Engineer: A tryptophan sits on a strand of this target, a DUF6907 domain-containing protein from Streptomyces albidoflavus, with acidic residues nearby. The binder is an antibody Fv.

Target: MSERIVRIRTVDHGTIETPCPGWCTEDHENDPFPTYRVDIDHKGPDTSIPVPTSSGPRTLLTTTLTRRPFTELATGTGTFVNVEIDGDWYPMGPAGLDAMAAGLVEAAVALRRTARHLAALQARERRR

Starting binder: VH: QVQLQQSAAELARPGASVKMSCKASGYTFINYYMHWIKQRPGQGLEWIGYIRTASGATEYNQKFRDKTTLTADKSSSTAYMQLSSLTSEDSAVYYCARGYYYSRSAFYWGQGTLVTVSA VL: QAVVTQESALTTSPGETVTLTCRSSTGAVKNGKGVNWVQEKPDHLFTGLIGGTNRLRPGVPARFSGSLIGDKAALTITGAQTEDEAIYFCALAHNVQWVFGGGTKLTVL

Structure prediction before any mutation:
Amino acid sequence: MSERIVRIRTVDHGTIETPCPGWCTEDHENDPFPTYRVDIDHKGPDTSIPVPTSSGPRTLLTTTLTRRPFTELATGTGTFVNVEIDGDWYPMGPAGLDAMAAGLVEAAVALRRTARHLAALQARERRR
Amino acid sequence: QVQLQQSAAELARPGASVKMSCKASGYTFINYYMHWIKQRPGQGLEWIGYIRTASGATEYNQKFRDKTTLTADKSSSTAYMQLSSLTSEDSAVYYCARGYYYSRSAFYWGQGTLVTVSA
Amino acid sequence: QAVVTQESALTTSPGETVTLTCRSSTGAVKNGKGVNWVQEKPDHLFTGLIGGTNRLRPGVPARFSGSLIGDKAALTITGAQTEDEAIYFCALAHNVQWVFGGGTKLTVL
């Protein structure tokens, strides 16, 4: 995807022109709250993963493509995924996402075992 | 679990200085900014400033620029605030709070450090 | 210097829906990036509730939600509980400066 050049107001470097990734959905040019250049971020749309519950679906986690081109944070200036769980964000690369996915697969296996165990207990109760 | 453990209450005389600490755990210290907030009895909250913990760069509310000094020690995951030239107006509870310059998540607050300035 | 204005007091009853608002003197609150909501309970117990428009802190009950209504930030409690009686502050960012509102005392009778 082609990057477009956007004009972003900053409090310390005036208005700068910088590439905006094609996946970015931020409206940089109409933001009424200018930032320091170091705090500029690009973010994609949120992708939420739901789980069903007896009270309806609930969001398990949300992922968002993110890049902060001038950041001093440990995430660096490259692209990563921010994973949100219960209102807190965890920056992750591909290996971190793969590890999280492996944990979720193990959780799914455990839930299926619990379902089979419960079914057996319920069947025993019905014979009484 | 995010935890912010602040140092013990301070009793000081007018004209002195105090330095308080905020020890962070449960997250990567340099990925978030540390904010400081003042609460006087019967008053609301005043934002003092923040420190960008990765670089040590600071942003202050202009009211507190000559009163406060914010520092951070990355190796111990600890932020510090020093108050100088104390007056009775500085008697308050001071909180550290983990946040960002603007936040997509709620702040996590420390328990507060009470500063009492009396002759 | 920006001033952030909140209702000074609101009264509601258990089970009712109540909305607290947060207005900036410098203009409309057009996005939630610079919005934070915090609850104060007795003995200076501060609990962050919401960051951004509607990102709840872990453990905050689902009855709390954030939104933008007109030119203001809003905190809504859907089905208020007696334990929700507290003082609620908003904080708004403007030009990298954070400003707290005066707080709203919510009474649940």

Analyst: That is target W89. All structures and binding changes here are computed, not measured. Numbering is sequential along each chain, and residues not marked heavy or light are the target's.

Engineer: Heavy Y32 grazes D88 and W89, while heavy R52 lies against V38 and salt-bridges E72. Does heavy Y32A/R52E bind more firmly than the starting baseline?

Analyst: No, less firmly, the model predicts. No reliable pose emerges. Glutamate probably repels E72, though losing the aromatic ring could also matter.

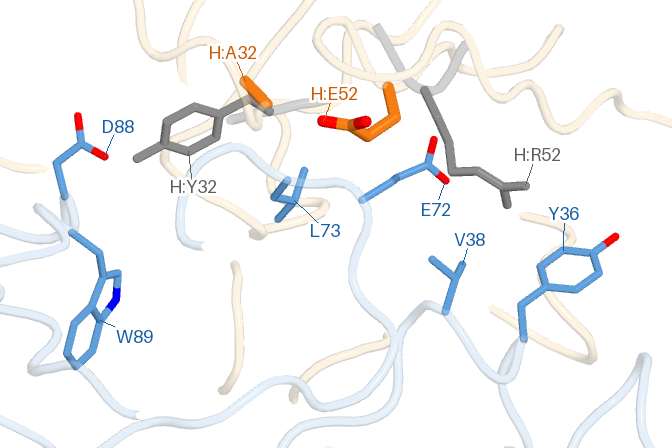
Heavy Y32A/R52E on the earlier pose near E72 and W89, with old side chains gray, new ones orange and target residues blue. The close-ups each come from a single predicted structure, whose polar contacts are dashed; the text counts only contacts that most of the models share.

Engineer: Heavy Y101 rests on T35 and D39, and heavy R104 crowds the positive K43. With heavy Y101F/R104T, is binding tightened or loosened?

Analyst: Seemingly neither, as modelled. Phenylalanine meets R68 and L73, and threonine brushes K43 and W89. Relieving repulsion may offset lost contact. The baseline stays.

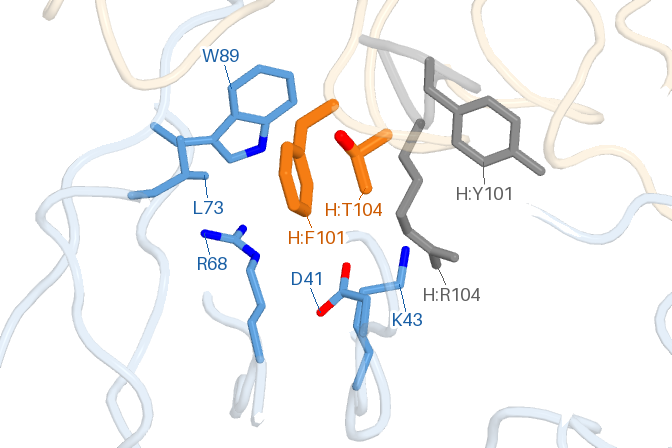
Heavy Y101F/R104T near K43, R68 and L73, with the old binder laid onto the new pose.

Engineer: Tighter or looser after heavy R52G/Y101F, at the residues touching V38 and E72, and T35 and D39?

Analyst: Looser, by prediction, with no dependable pose. The phenylalanine was tolerated in the previous design, so I suspect the missing arginine.

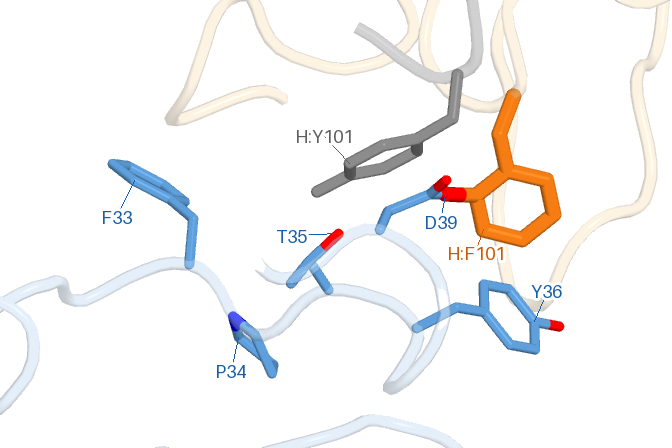
Heavy Y101F near T35 and D39.

Engineer: I only have budget for improvements. Heavy R52 pairs with E72, and heavy E59 hydrogen-bonds to Y36. Does heavy R52D/E59R qualify?

Analyst: It doesn't; predicted binding goes down, and the pose is again uncertain. An arginine elsewhere in CDR-H2 apparently cannot make up for an acid facing E72.

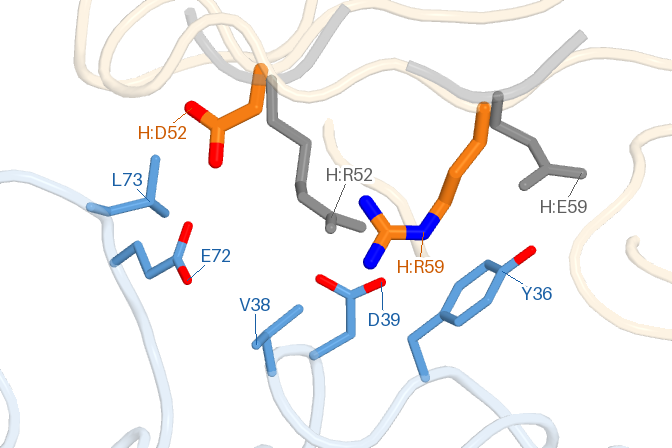
Heavy R52D/E59R near Y36, D39 and E72.

Engineer: Heavy A57 has no stable contact, light H94 grazes F33, and light N95 grazes P34. Heavy A57P with light H94Y/N95G: keep, cut, or indifferent?

Analyst: Keep; predicted binding improves, making this the baseline. Tyrosine settles against F33, plausibly a good aromatic match, while glycine skims F33 and P34 and proline stays clear. The pose shifts, linking heavy R52 to D39 and heavy Y100 to R68 and N82. No single substitution can take the credit.

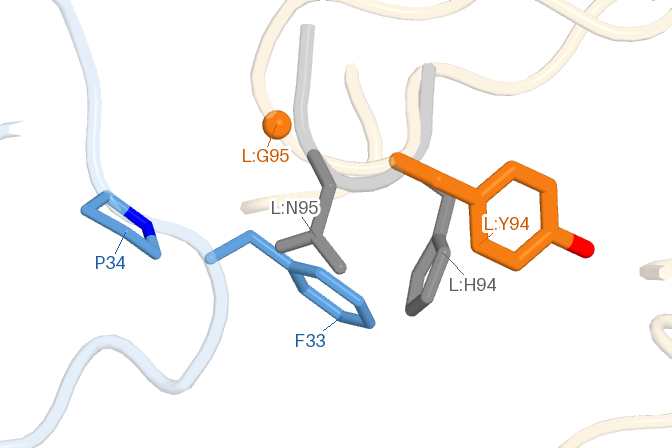
Light H94Y/N95G near F33 and P34, with the old binder laid onto the new pose.

Engineer: Heavy Y100 hydrogen-bonds to R68 and N82, and both it and heavy S103 touch W89. Does heavy Y100K/S103Y hold the target more firmly?

Analyst: No, about as firmly in the model, so the baseline stands. Lysine pairs with D39, and the new tyrosine reaches R68 and W89. Losing the salt bridges from heavy R52 to D39 and heavy R98 to D88 may cancel those gains.

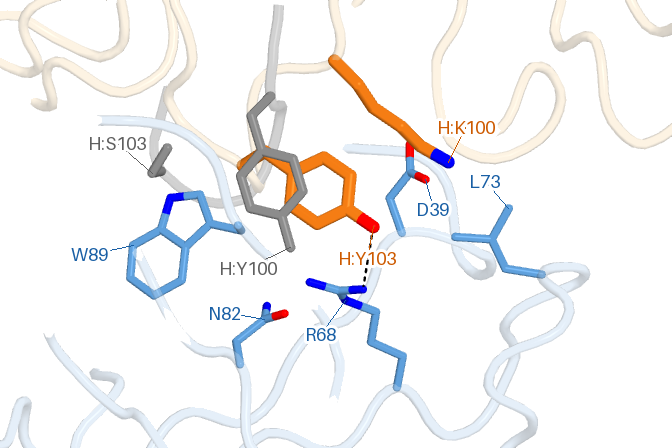
Heavy Y100K/S103Y near D39, R68 and W89.

Engineer: Heavy N31 skims L73, heavy Y32 touches W89 and bonds to its backbone, and heavy Y102 contacts D39, D41, K43 and R68. Does heavy N31F/Y32H/Y102S tighten or loosen binding?

Analyst: It tightens it greatly, by the look of the prediction, and becomes the baseline. Phenylalanine nestles against L73, W89 and P91, histidine stays on W89, and serine only brushes F33. Covering that hydrophobic patch probably helps, but the substitutions come together and the pose moves.

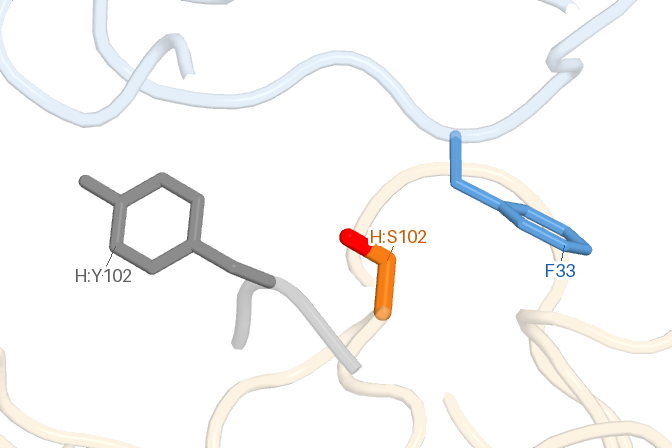
Heavy Y102S near F33, with the old binder laid onto the new pose.

Engineer: Heavy T58 grazes Y36, and heavy Y108 rests on G87. Tighter or looser after heavy T58W/Y108P?

Analyst: Much looser, as computed. Tryptophan still only grazes Y36, proline loses G87, and the shifted pose takes heavy H32 off W89. Proline may distort the base of CDR-H3.

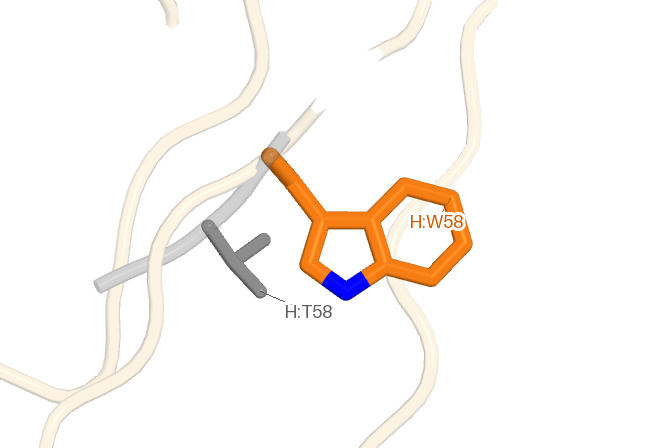
Heavy T58W, with no target residue close enough to draw.

Engineer: Heavy I30 lightly touches L73, as heavy T58 does Y36. Is heavy I30P/T58L worth the budget?

Analyst: It isn't; predicted binding drops sharply. Neither new residue holds a contact, and heavy F31 leaves W89 as the pose moves. Proline may bend CDR-H1, or threonine may support CDR-H2, since both designs replacing it fare badly.

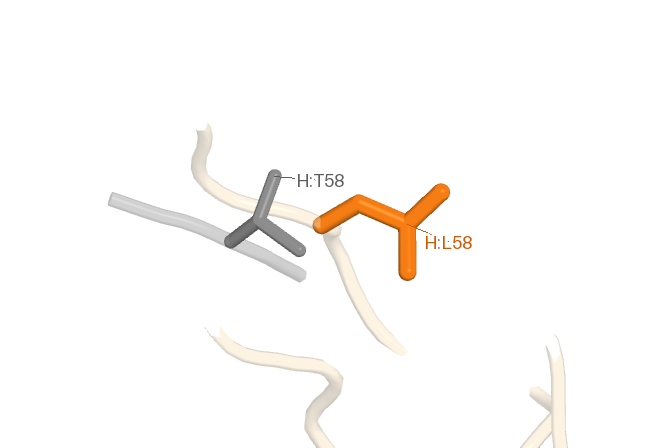
Heavy T58L, with no target residue close enough to draw.

Engineer: Heavy G99 and heavy A106, in CDR-H3, make no lasting contact. Your call on heavy G99Q/A106S?

Analyst: Keep; modelled binding improves, so this is the baseline. Neither new residue engages the target, so the effect is presumably indirect, through loop shape. Heavy Y100 bonds to N82 and the heavy Y101 backbone to R68, although heavy F31 and heavy H32 ease off W89.

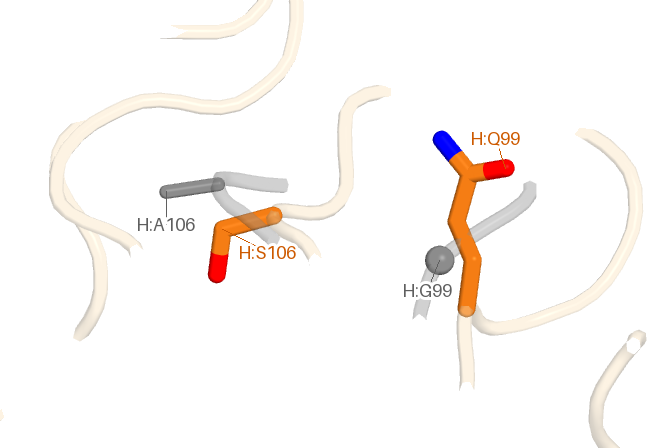
Heavy G99Q/A106S, with no target residue close enough to draw.

Engineer: Heavy H32 brushes D88 and W89, heavy Y100 engages N82 and W89, and light G95 bonds backbone to backbone with P32. Is binding firmer with heavy H32Y/Y100K and light G95K?

Analyst: No, it is predicted to be far weaker. Tyrosine bonds to D88 and light K95 touches P34, but the N82 and P32 bonds go. Heavy K100 keeps W89 yet sits near the positive R68. That lysine found D39 in an earlier design with flat predicted binding, so its surroundings may decide its cost.

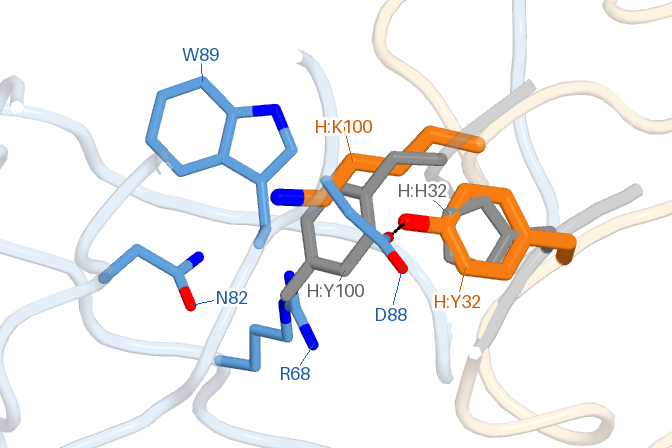
Heavy H32Y/Y100K near R68, N82, D88 and W89.

Engineer: Heavy Y27 lies on D88, heavy R52 bridges D39 and E72, and heavy Y108 bonds to E84 and touches G87. Tightened or loosened with heavy Y27W/R52Q/Y108F?

Analyst: Loosened, the model suggests. Tryptophan adds a hydrogen bond to D88, but glutamine manages only a hydrogen bond to D39, and phenylalanine lacks the hydroxyl for E84. Losing the positive charge is a likely cause, consistent with every heavy R52 replacement.

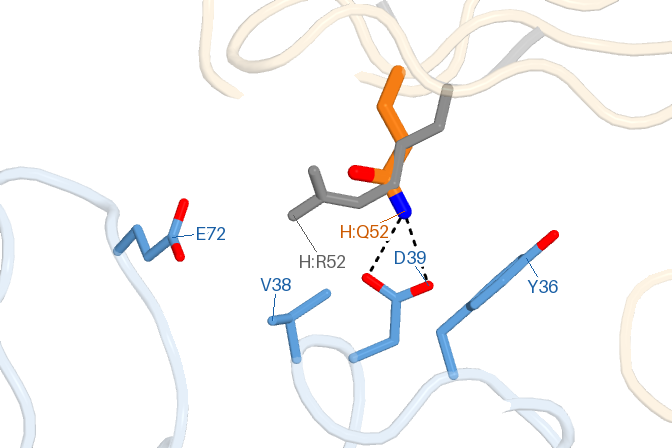
Heavy R52Q near Y36, D39 and E72.

Engineer: Heavy H32 skims D88 and W89, and light A93 sits against F33. Tighter or looser after heavy H32Y with light A93G?

Analyst: Tighter, by prediction, and it becomes the baseline. The restored tyrosine lies on W89 and bonds to its backbone, glycine eases away from F33, and heavy R98 regains D88. Tyrosine seems to suit W89, though it did not rescue the design with the lysines, and glycine may contribute.

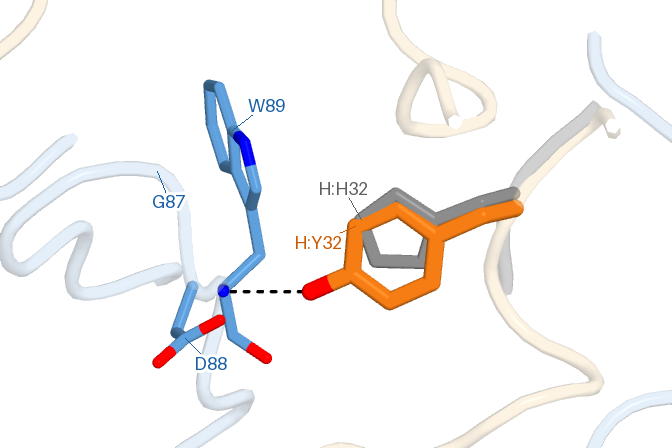
Heavy H32Y near G87, D88 and W89.

Engineer: Heavy S105 and light R55 both touch W89, and the arginine salt-bridges D46 and E84 despite nearby K43. Does heavy S105N with light R55Y earn a place in the budget?

Analyst: It doesn't; computed binding falls. Both new residues hydrogen-bond to E84 and touch W89, and tyrosine also covers D46 and T62. These neutral contacts probably cannot replace the salt bridges, and heavy Y32 also loses W89.

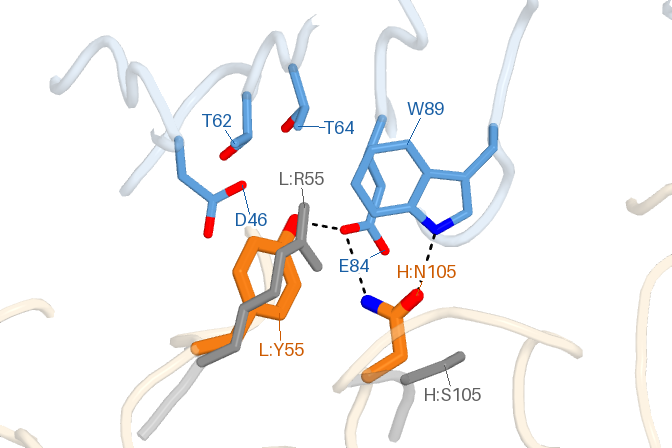
Heavy S105N and light R55Y near D46, E84 and W89.

Engineer: Heavy S102 brushes D41, K43 and R68, heavy Y108 brushes D86, and light R55 holds D46 and E84. Keep, cut, or indifferent on heavy S102L/Y108D with light R55M?

Analyst: Cut; predicted binding worsens greatly. Leucine adds no contact, aspartate makes none, and methionine retains only W89. Leaving D46 and E84 unpaired probably hurts, as might adding an acid near D86.

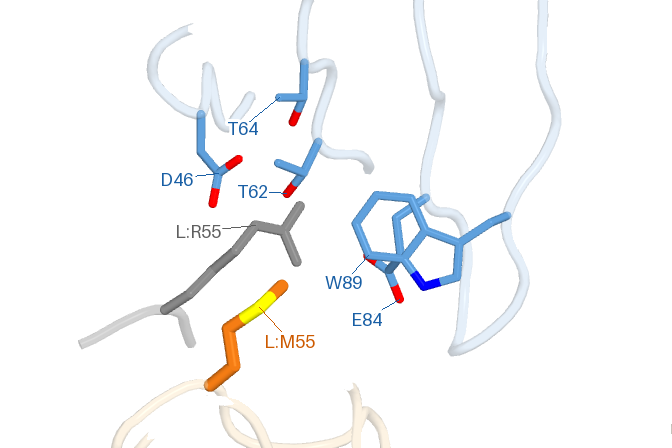
Light R55M near D46, E84 and W89.

Engineer: Heavy Y101 lies against D39 and L73, its backbone bonded to R68, and light R55 spans D46, E84 and W89. Does heavy Y101K with light R55A bind more firmly?

Analyst: No, far less firmly in the model. Lysine pairs with D39 but approaches R68, while alanine reaches nothing. Charge repulsion may add to the cost of losing the arginine.

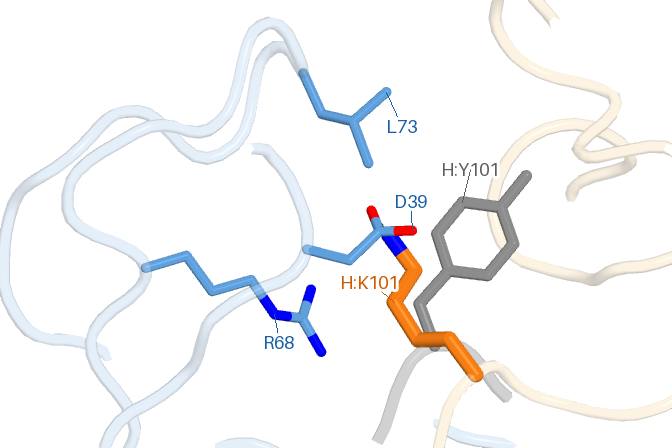
Heavy Y101K near D39, R68 and L73.

Engineer: Which design comes out best?

Analyst: The baseline carrying heavy N31F/A57P/G99Q/Y102S/A106S and light A93G/H94Y/N95G. It is predicted to bind far better than the start, with a confidently modelled interface.

Final binder: VH: QVQLQQSAAELARPGASVKMSCKASGYTFIFYYMHWIKQRPGQGLEWIGYIRTASGPTEYNQKFRDKTTLTADKSSSTAYMQLSSLTSEDSAVYYCARQYYSSRSSFYWGQGTLVTVSA VL: QAVVTQESALTTSPGETVTLTCRSSTGAVKNGKGVNWVQEKPDHLFTGLIGGTNRLRPGVPARFSGSLIGDKAALTITGAQTEDEAIYFCALGYGVQWVFGGGTKLTVL

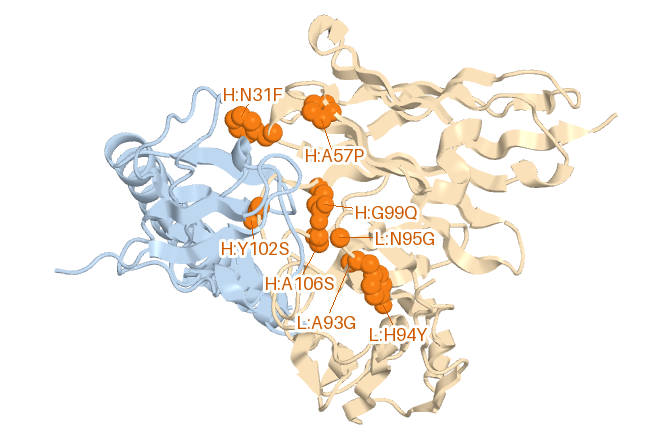
The final complex, with the target pale blue, the binder pale orange and side chains that differ from the start as orange spheres.

Engineer: What does this target want from a binder?

Analyst: The predictions favor arginines facing its acids: heavy R52 at D39 and E72, light R55 at D46 and E84, and heavy R98 at D88. They favor aromatics on its hydrophobic surfaces, with heavy F31 on L73 and P91, and heavy Y32 and heavy Y100 on W89, where tyrosine can also hydrogen-bond to the backbone or to N82. Small residues appear to suit heavy 102 and light 93 and 95.

They disfavor neutral or acidic replacements at heavy 52, neutral ones at light 55, lysines beside R68, bulky residues at heavy 58, and prolines at heavy 30 or 108. Every design combines substitutions, so each preference remains an inference.